A nanobody against the nucleoid-associated protein CT_335

The target is CT_335, a nucleoid-associated protein from Chlamydiaceae. The site is a largely acidic surface of helices and loops, with a small contribution from strands. All structures and binding outcomes here are computed, not measured.

Target sequence: MGSGYAKKKKEAKLMERQFMEMEASLEQKRFSGEAGNGLVSVTINGKCDLVDVRIKPDCLDPEDPEVVADLFRAAFKAAKAALDSEMSAMQMGMPF

Starting nanobody: EVQLVESGGGLVQPGGSLRLSCAASGRTDRILLNGWFRQAPGKGRELVASINGRTGRTYYPDSVEGRFTISRDNAKRMVYLQMNSLRAEDTAVYYCAAFVRDSPTDADEYWGQGTQVTVSS

Predicted complex (target, then binder):
Amino acid sequence: MGSGYAKKKKEAKLMERQFMEMEASLEQKRFSGEAGNGLVSVTINGKCDLVDVRIKPDCLDPEDPEVVADLFRAAFKAAKAALDSEMSAMQMGMPF
Amino acid sequence: EVQLVESGGGLVQPGGSLRLSCAASGRTDRILLNGWFRQAPGKGRELVASINGRTGRTYYPDSVEGRFTISRDNAKRMVYLQMNSLRAEDTAVYYCAAFVRDSPTDADEYWGQGTQVTVSS
């Protein structure tokens, strides 16, 4: 007689709350990457949403827009690597 | 991979001039920008000049505008920084940098070892 309607409903509500708390926690995390010693800086959250982009004028050239585009890609890769590294460490449950 | 070696640093009096040189070797065809950075004791590293070798466009922060000039000689694989009207606050270790096209297997930036510039009476 382990599972009744009320027990399954409680378990579903608990799971929903835990998911919402996890989502909120991920949204609060920040992971930054830079390229060109800070010429471009990208910050993402734990859901990989773009939170901030900083571009210094030093890399802006209207005759060569590929420079800033390439720096952005590199900065994003660095931010994503930081996110992935933290997510991997959390999944492994690394001891202190 | 790109290797950078600076030279030309030294001691100079206020109002004097120095020309720094940066010899580049390796895969220099992938360079997007060259830059000169400096770091004074206890301070962060800051950009003082950059150049896009393909377009010739240069950038200087206000602190050095009109006094410093970056140039590039592609045939000699050299990047230069001409520093005029030097001041005590220009005293720092100066670094040559190359920012390269992103690659899955290589670094996206390379640095020289640094050269000391000292502006003192």

Numbering runs sequentially along each chain, without an antibody scheme. Mutations are always in the binder, and each trial is compared with the reference, the best design up to that point.

Trial 1 is R54K/F99Y/S103D. R54 in CDR2 forms a salt bridge with target D64, while in CDR3, F99 rests on target G36 and S103 grazes target K77. With these mutations, the nanobody is predicted to bind less strongly. It cannot be placed reliably on the target, so there are no new contacts to explain the loss.

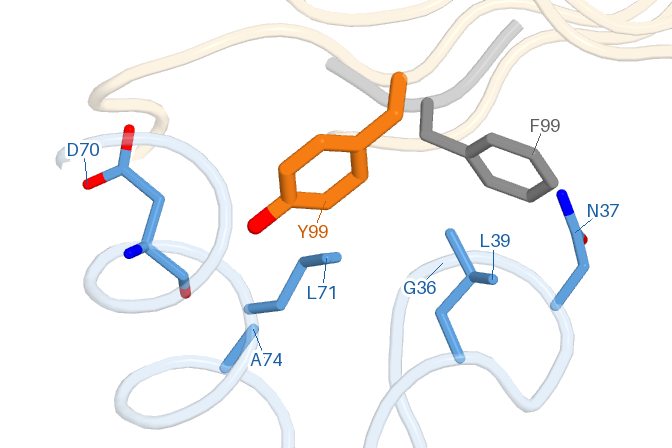
F99Y near target G36, N37 and L71, with the old side chain gray, the new one orange and target residues blue. In every panel, a dashed line is a polar contact in that particular model; the discussion ignores those that don't recur across predictions.

Trial 2 is Y59N/A107S/E109D. Y59 in CDR2 lies against target D58. In CDR3, A107 has no steady partner and E109 brushes target G36 and N37. The computed outcome is a more stable complex, and this becomes the reference. N59 hydrogen-bonds to the backbone of target D58, S107 to target D70, and D109 to the backbone of target G36. Binder F99 shifts from target G36 onto D70, L71 and A74, while binder L33 loses target C59 and binder D102 its salt bridge to target K77. Short polar side chains may let the surfaces fit more closely, though no single mutation can take the credit.

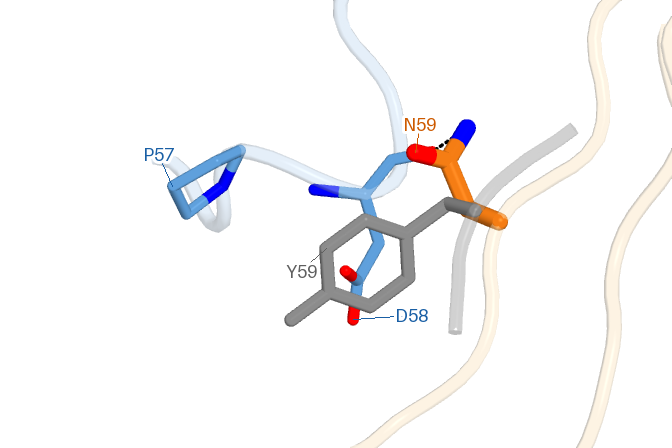
Y59N beside target P57 and D58.

Trial 3 is L33N/R57K/F99Y. L33 in CDR1 touches target V67, R57 in CDR2 hydrogen-bonds to the backbone of target L60, and F99 covers target D70, L71 and A74. Predicted affinity goes down sharply, with no dependable pose. Adding polarity against nonpolar target side chains is one plausible cause.

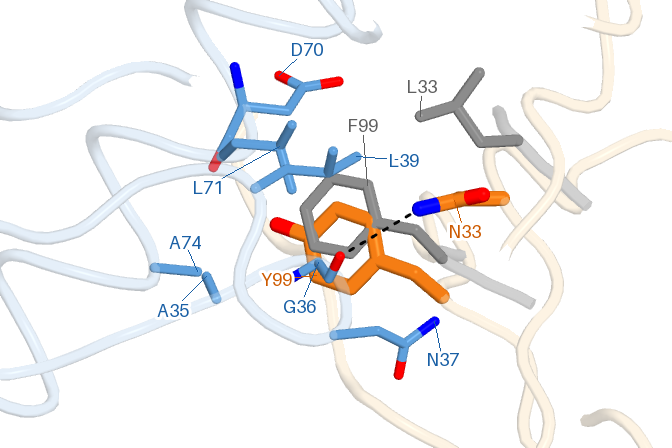
F99Y and L33N with target G36, L39, L71 and A74.

Trial 4 is L32E/R54K/P104R. L32 in CDR1 leans on target D70, R54 pairs with target D64 and E66, and P104 in CDR3 skims target R73. Swap these in and the nanobody ends up a stronger binder in the prediction, so all three are kept. The contacts do not explain it. E32 sits near the like charge of target D70, K54 hardly reaches target D64, R104 only skims target R73, and binder S107 loses its hydrogen bond.

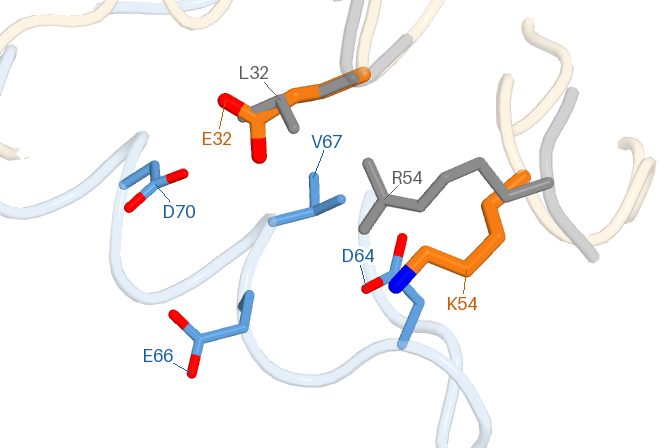
L32E and R54K with target D64, E66, V67 and D70.

Trial 5 is E32R/K54R, replacing the glutamate beside target D70 and the lysine that grazes target D64. This variant is expected to stick less well than the reference. Yet R32 forms salt bridges with target D64 and D70, and R54 also pairs with D64. Binder R57 loses its hydrogen bond to the backbone of target L60, so the arginines may disturb the seating of CDR2. Exposed salt bridges also often barely repay the cost of shedding water.

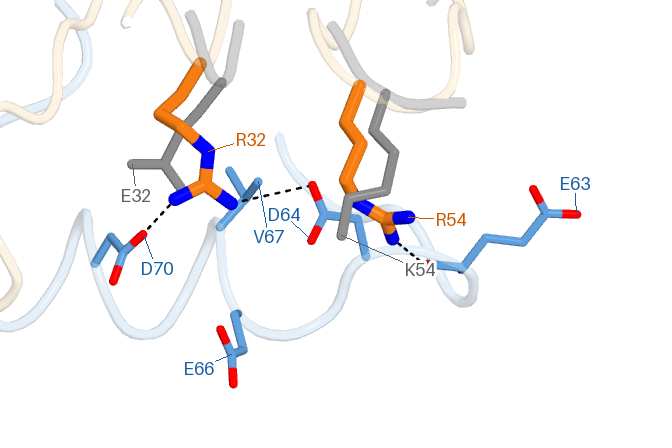
E32R and K54R with target E63, D64, V67 and D70.

Trial 6 is S50N/S107A/D109Y. S50 in CDR2 and D109 hydrogen-bond to the target backbone at D58 and G36 respectively, and S107 lightly touches target D70 and A74. The modelled complex is likely much looser than the reference. N50 keeps its hydrogen bond and A107 grazes target A74, but Y109 merely lies against target G36. Losing the backbone bond there may be part of the cost.

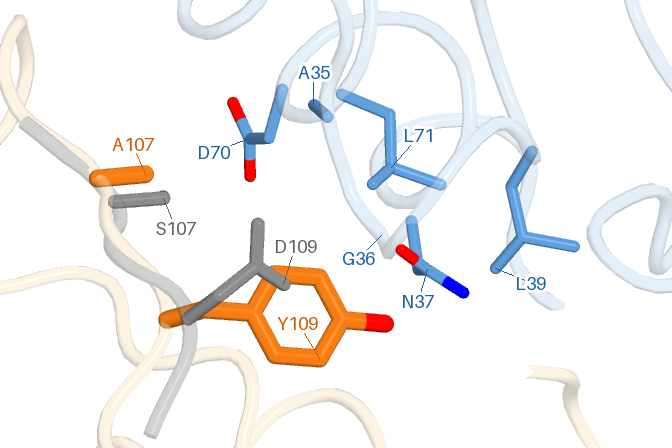
D109Y and S107A with target G36, N37 and D70.

Trial 7 is N52W/K54H/D109T. N52 in CDR2 hydrogen-bonds to target D64, which K54 just reaches, and D109 holds the backbone of target G36. Mutated this way, the nanobody is predicted to bind far less strongly. No trustworthy pose emerges, but tryptophan may be too bulky for the place asparagine occupies against the acidic loop.

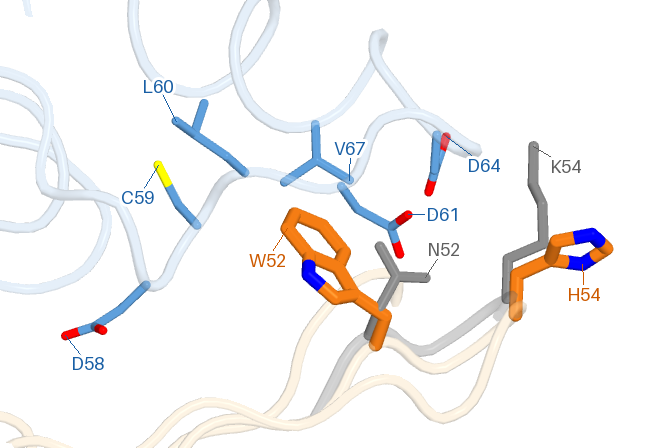
N52W and K54H laid onto the reference pose, near target D61, D64 and V67.

Trial 8 is K54R/F99G/T105W. K54 lies at the edge of target D64, F99 sits on target D70, L71 and A74, and the backbone of T105 in CDR3 hydrogen-bonds to target K77. The predicted effect is a strongly destabilized complex, whose geometry is uncertain. Glycine removes the aromatic ring and makes the loop more flexible, and either could hurt.

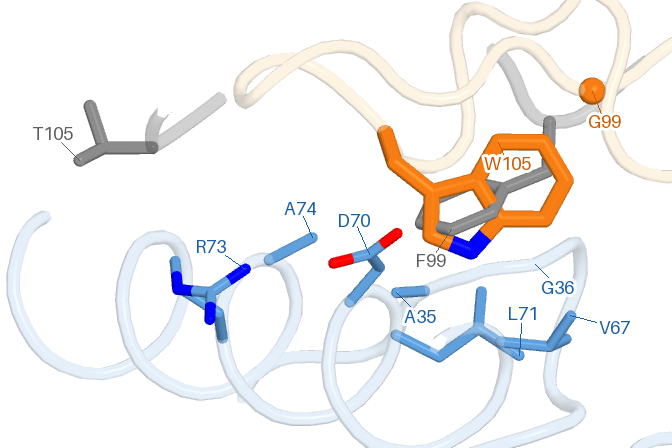
F99G and T105W with target D70, L71, R73 and A74.

Trial 9 is E32R/N52T/T105F. E32 lies against target D70, while N52 and T105 hydrogen-bond to target D64 and K77 respectively. Under these mutations, computed affinity falls steeply. R32 pairs with target E66 and D70, and T52 bonds to target D61 instead of D64. F105 has no steady contact, and binder D106 loses its salt bridge to target K77. Releasing that part of CDR3 may outweigh the new charge pairs.

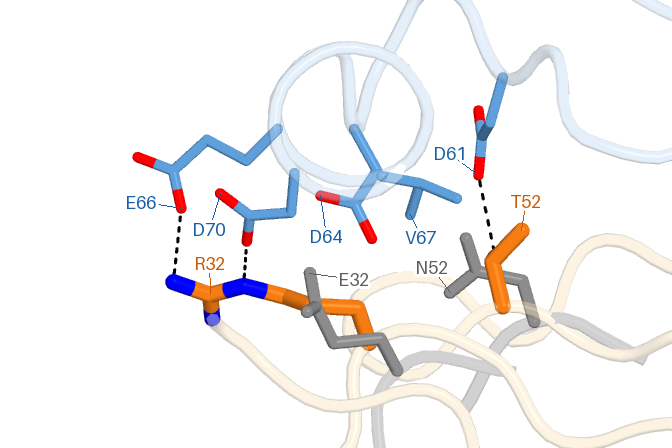
E32R and N52T with target D61, D64, E66 and D70.

Trial 10 is F99P/D106E, changing the ring on target L71 and A74 and the aspartate paired with target K77. The nanobody ends up a much weaker predicted binder, without a reliable placement. Glutamate preserves the charge, so I would first suspect proline, which removes the aromatic surface and constrains the backbone.

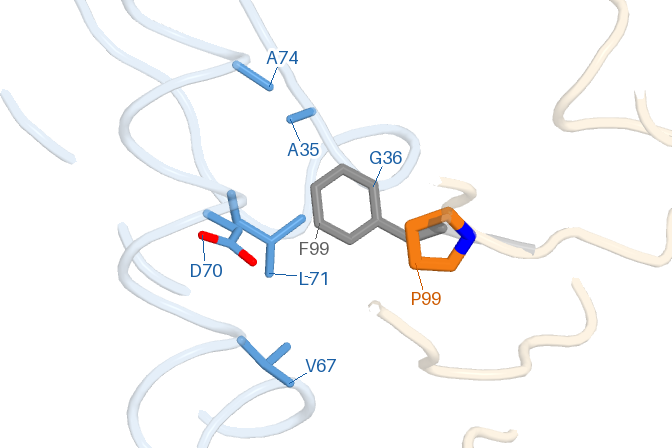
F99P laid onto the reference pose, near target D70, L71 and A74.

Trial 11 is L33M/T105Q/S107H. L33 contacts target V67, T105 bonds through its backbone to target K77, and S107 brushes target D70 and A74. The variant is expected to stick far worse than the reference. M33 trades target V67 for C59, Q105 retains the backbone bond, and H107 finds no steady partner. Lost packing on the valine or crowding by histidine could contribute, though these modest changes hardly explain so large a drop.

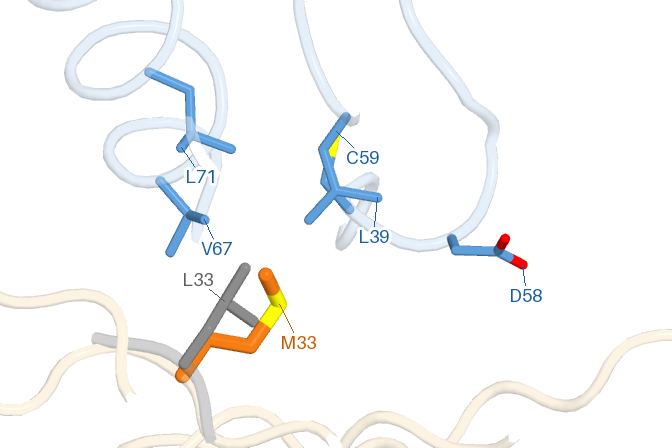
L33M with target C59, V67 and L71.

Trial 12 is E32Q/R57K/N59K. E32 adjoins target D70, and R57 and N59 hydrogen-bond to the target backbone at L60 and D58. The computed complex is likely far looser, and its arrangement is unresolved. Lysine suits an acidic surface in charge, but may not reproduce the hydrogen-bond geometry of arginine or asparagine.

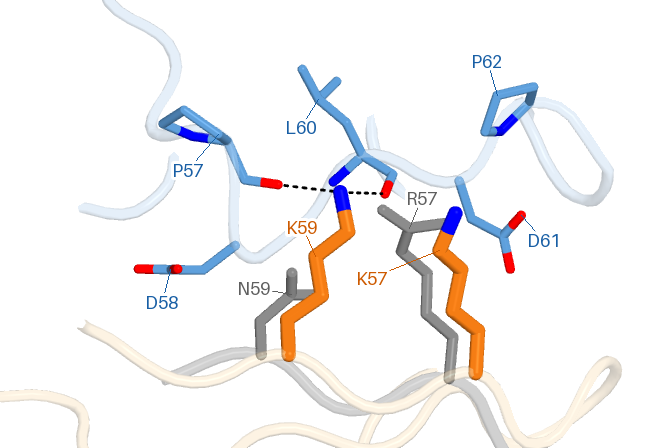
N59K and R57K with target D58, L60 and D61.

Trial 13 is E32Q/F99Y/T105V. E32 and F99 both touch target D70, F99 also covers target L71 and A74, and T105 holds target K77. With these changes, the nanobody is predicted to bind much less strongly. Q32 hydrogen-bonds to target D70, and binder R101 and D109 gain contacts, but Y99 loses target A74 and V105 lets go of target K77. The added hydroxyl or the valine may push CDR3 into a poorer fit.

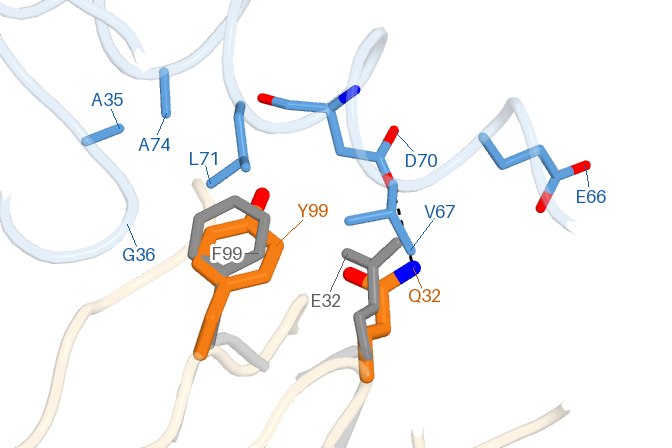
F99Y and E32Q with target D70, L71 and A74.

Trial 14 is E32N/T105E/D106P. E32 borders target D70, while T105 and D106 engage target K77 by a backbone hydrogen bond and a salt bridge. The modelled outcome is a greatly destabilized complex with no well-defined pose. Proline cannot make the salt bridge and may also reshape the loop.

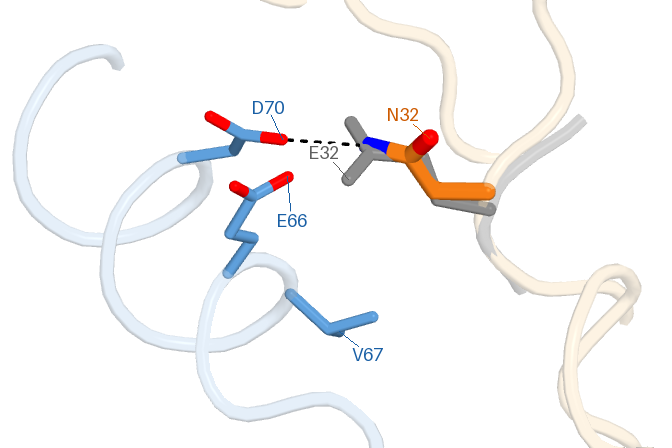
E32N with target E66, V67 and D70.

Trial 15 is S50N/G53A, both in CDR2. S50 bonds to the backbone of target D58, and G53 has no steady target contact. Predicted affinity goes up, and this becomes the reference. N50 keeps the same partner and A53 gains none, so the contacts offer no explanation, although alanine may stiffen the loop. S50N also appears in trial 6, which suggests that the loss there comes from the accompanying mutations.

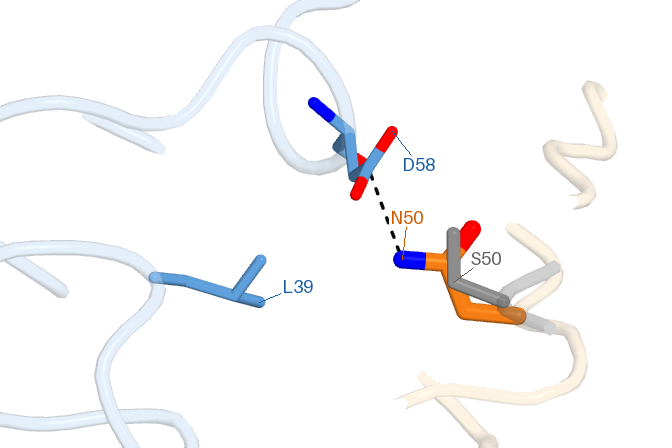
S50N with target L39 and D58.

Trial 16 is E32R/N52T/F99D. E32 sits by target D70, N52 bonds to target D61 and D64, and F99 rests on target D70, L71 and A74. Swap these in and the result is a far weaker predicted binder that cannot be positioned with confidence. Aspartate at 99 would bring negative charge to a partly nonpolar patch beside target D70, a probable mismatch.

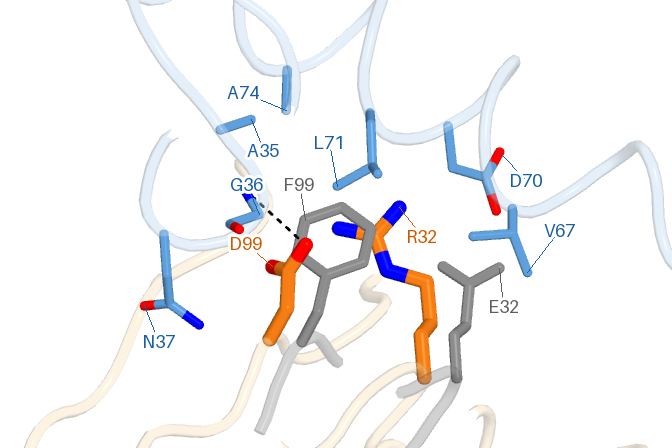
F99D and E32R with target V67, D70, L71 and A74.

The best design is that of trial 15, carrying L32E/S50N/G53A/R54K/Y59N/P104R/A107S/E109D. It is predicted to bind far better than the start, with moderate confidence in the modelled interface.

Final sequence: EVQLVESGGGLVQPGGSLRLSCAASGRTDRIELNGWFRQAPGKGRELVANINAKTGRTNYPDSVEGRFTISRDNAKRMVYLQMNSLRAEDTAVYYCAAFVRDSRTDSDDYWGQGTQVTVSS

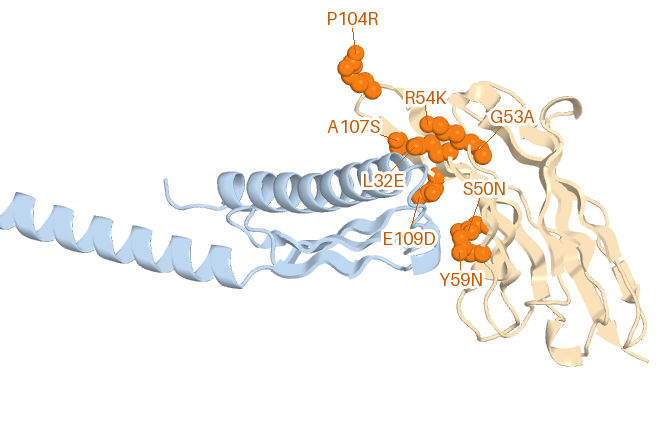
The final complex, with the target pale blue, the binder pale orange and side chains that differ from the start as orange spheres.

The predictions favor a binder that combines hydrogen bonds, many to the target backbone, with a little well-fitted hydrophobic packing. In CDR2, that means asparagines at 50 and 59 for the backbone of target D58, arginine at 57 for that of target L60, and the small polar N52 and T55 against the target's acidic loop around D61. In CDR3, they favor a short aspartate at 109 for target G36, and keeping T105 and D106, with the former's backbone on target K77. Binder R101, never varied, pairs with target E66 and D70. The packing comes from phenylalanine at 99 on target D70, L71 and A74 and leucine at 33 on target V67, supported by framework F37 and W111 on target N37 and framework L47 on target D58.

The predictions disfavor replacing binder L33, N52, R57, F99, T105 or D106, or putting tyrosine or threonine at 109, although each was tested only alongside other mutations. They also discourage adding positive charge simply because the site is acidic: every variant with arginine at 32 fares worse than its glutamate-bearing reference, even when it gains salt bridges.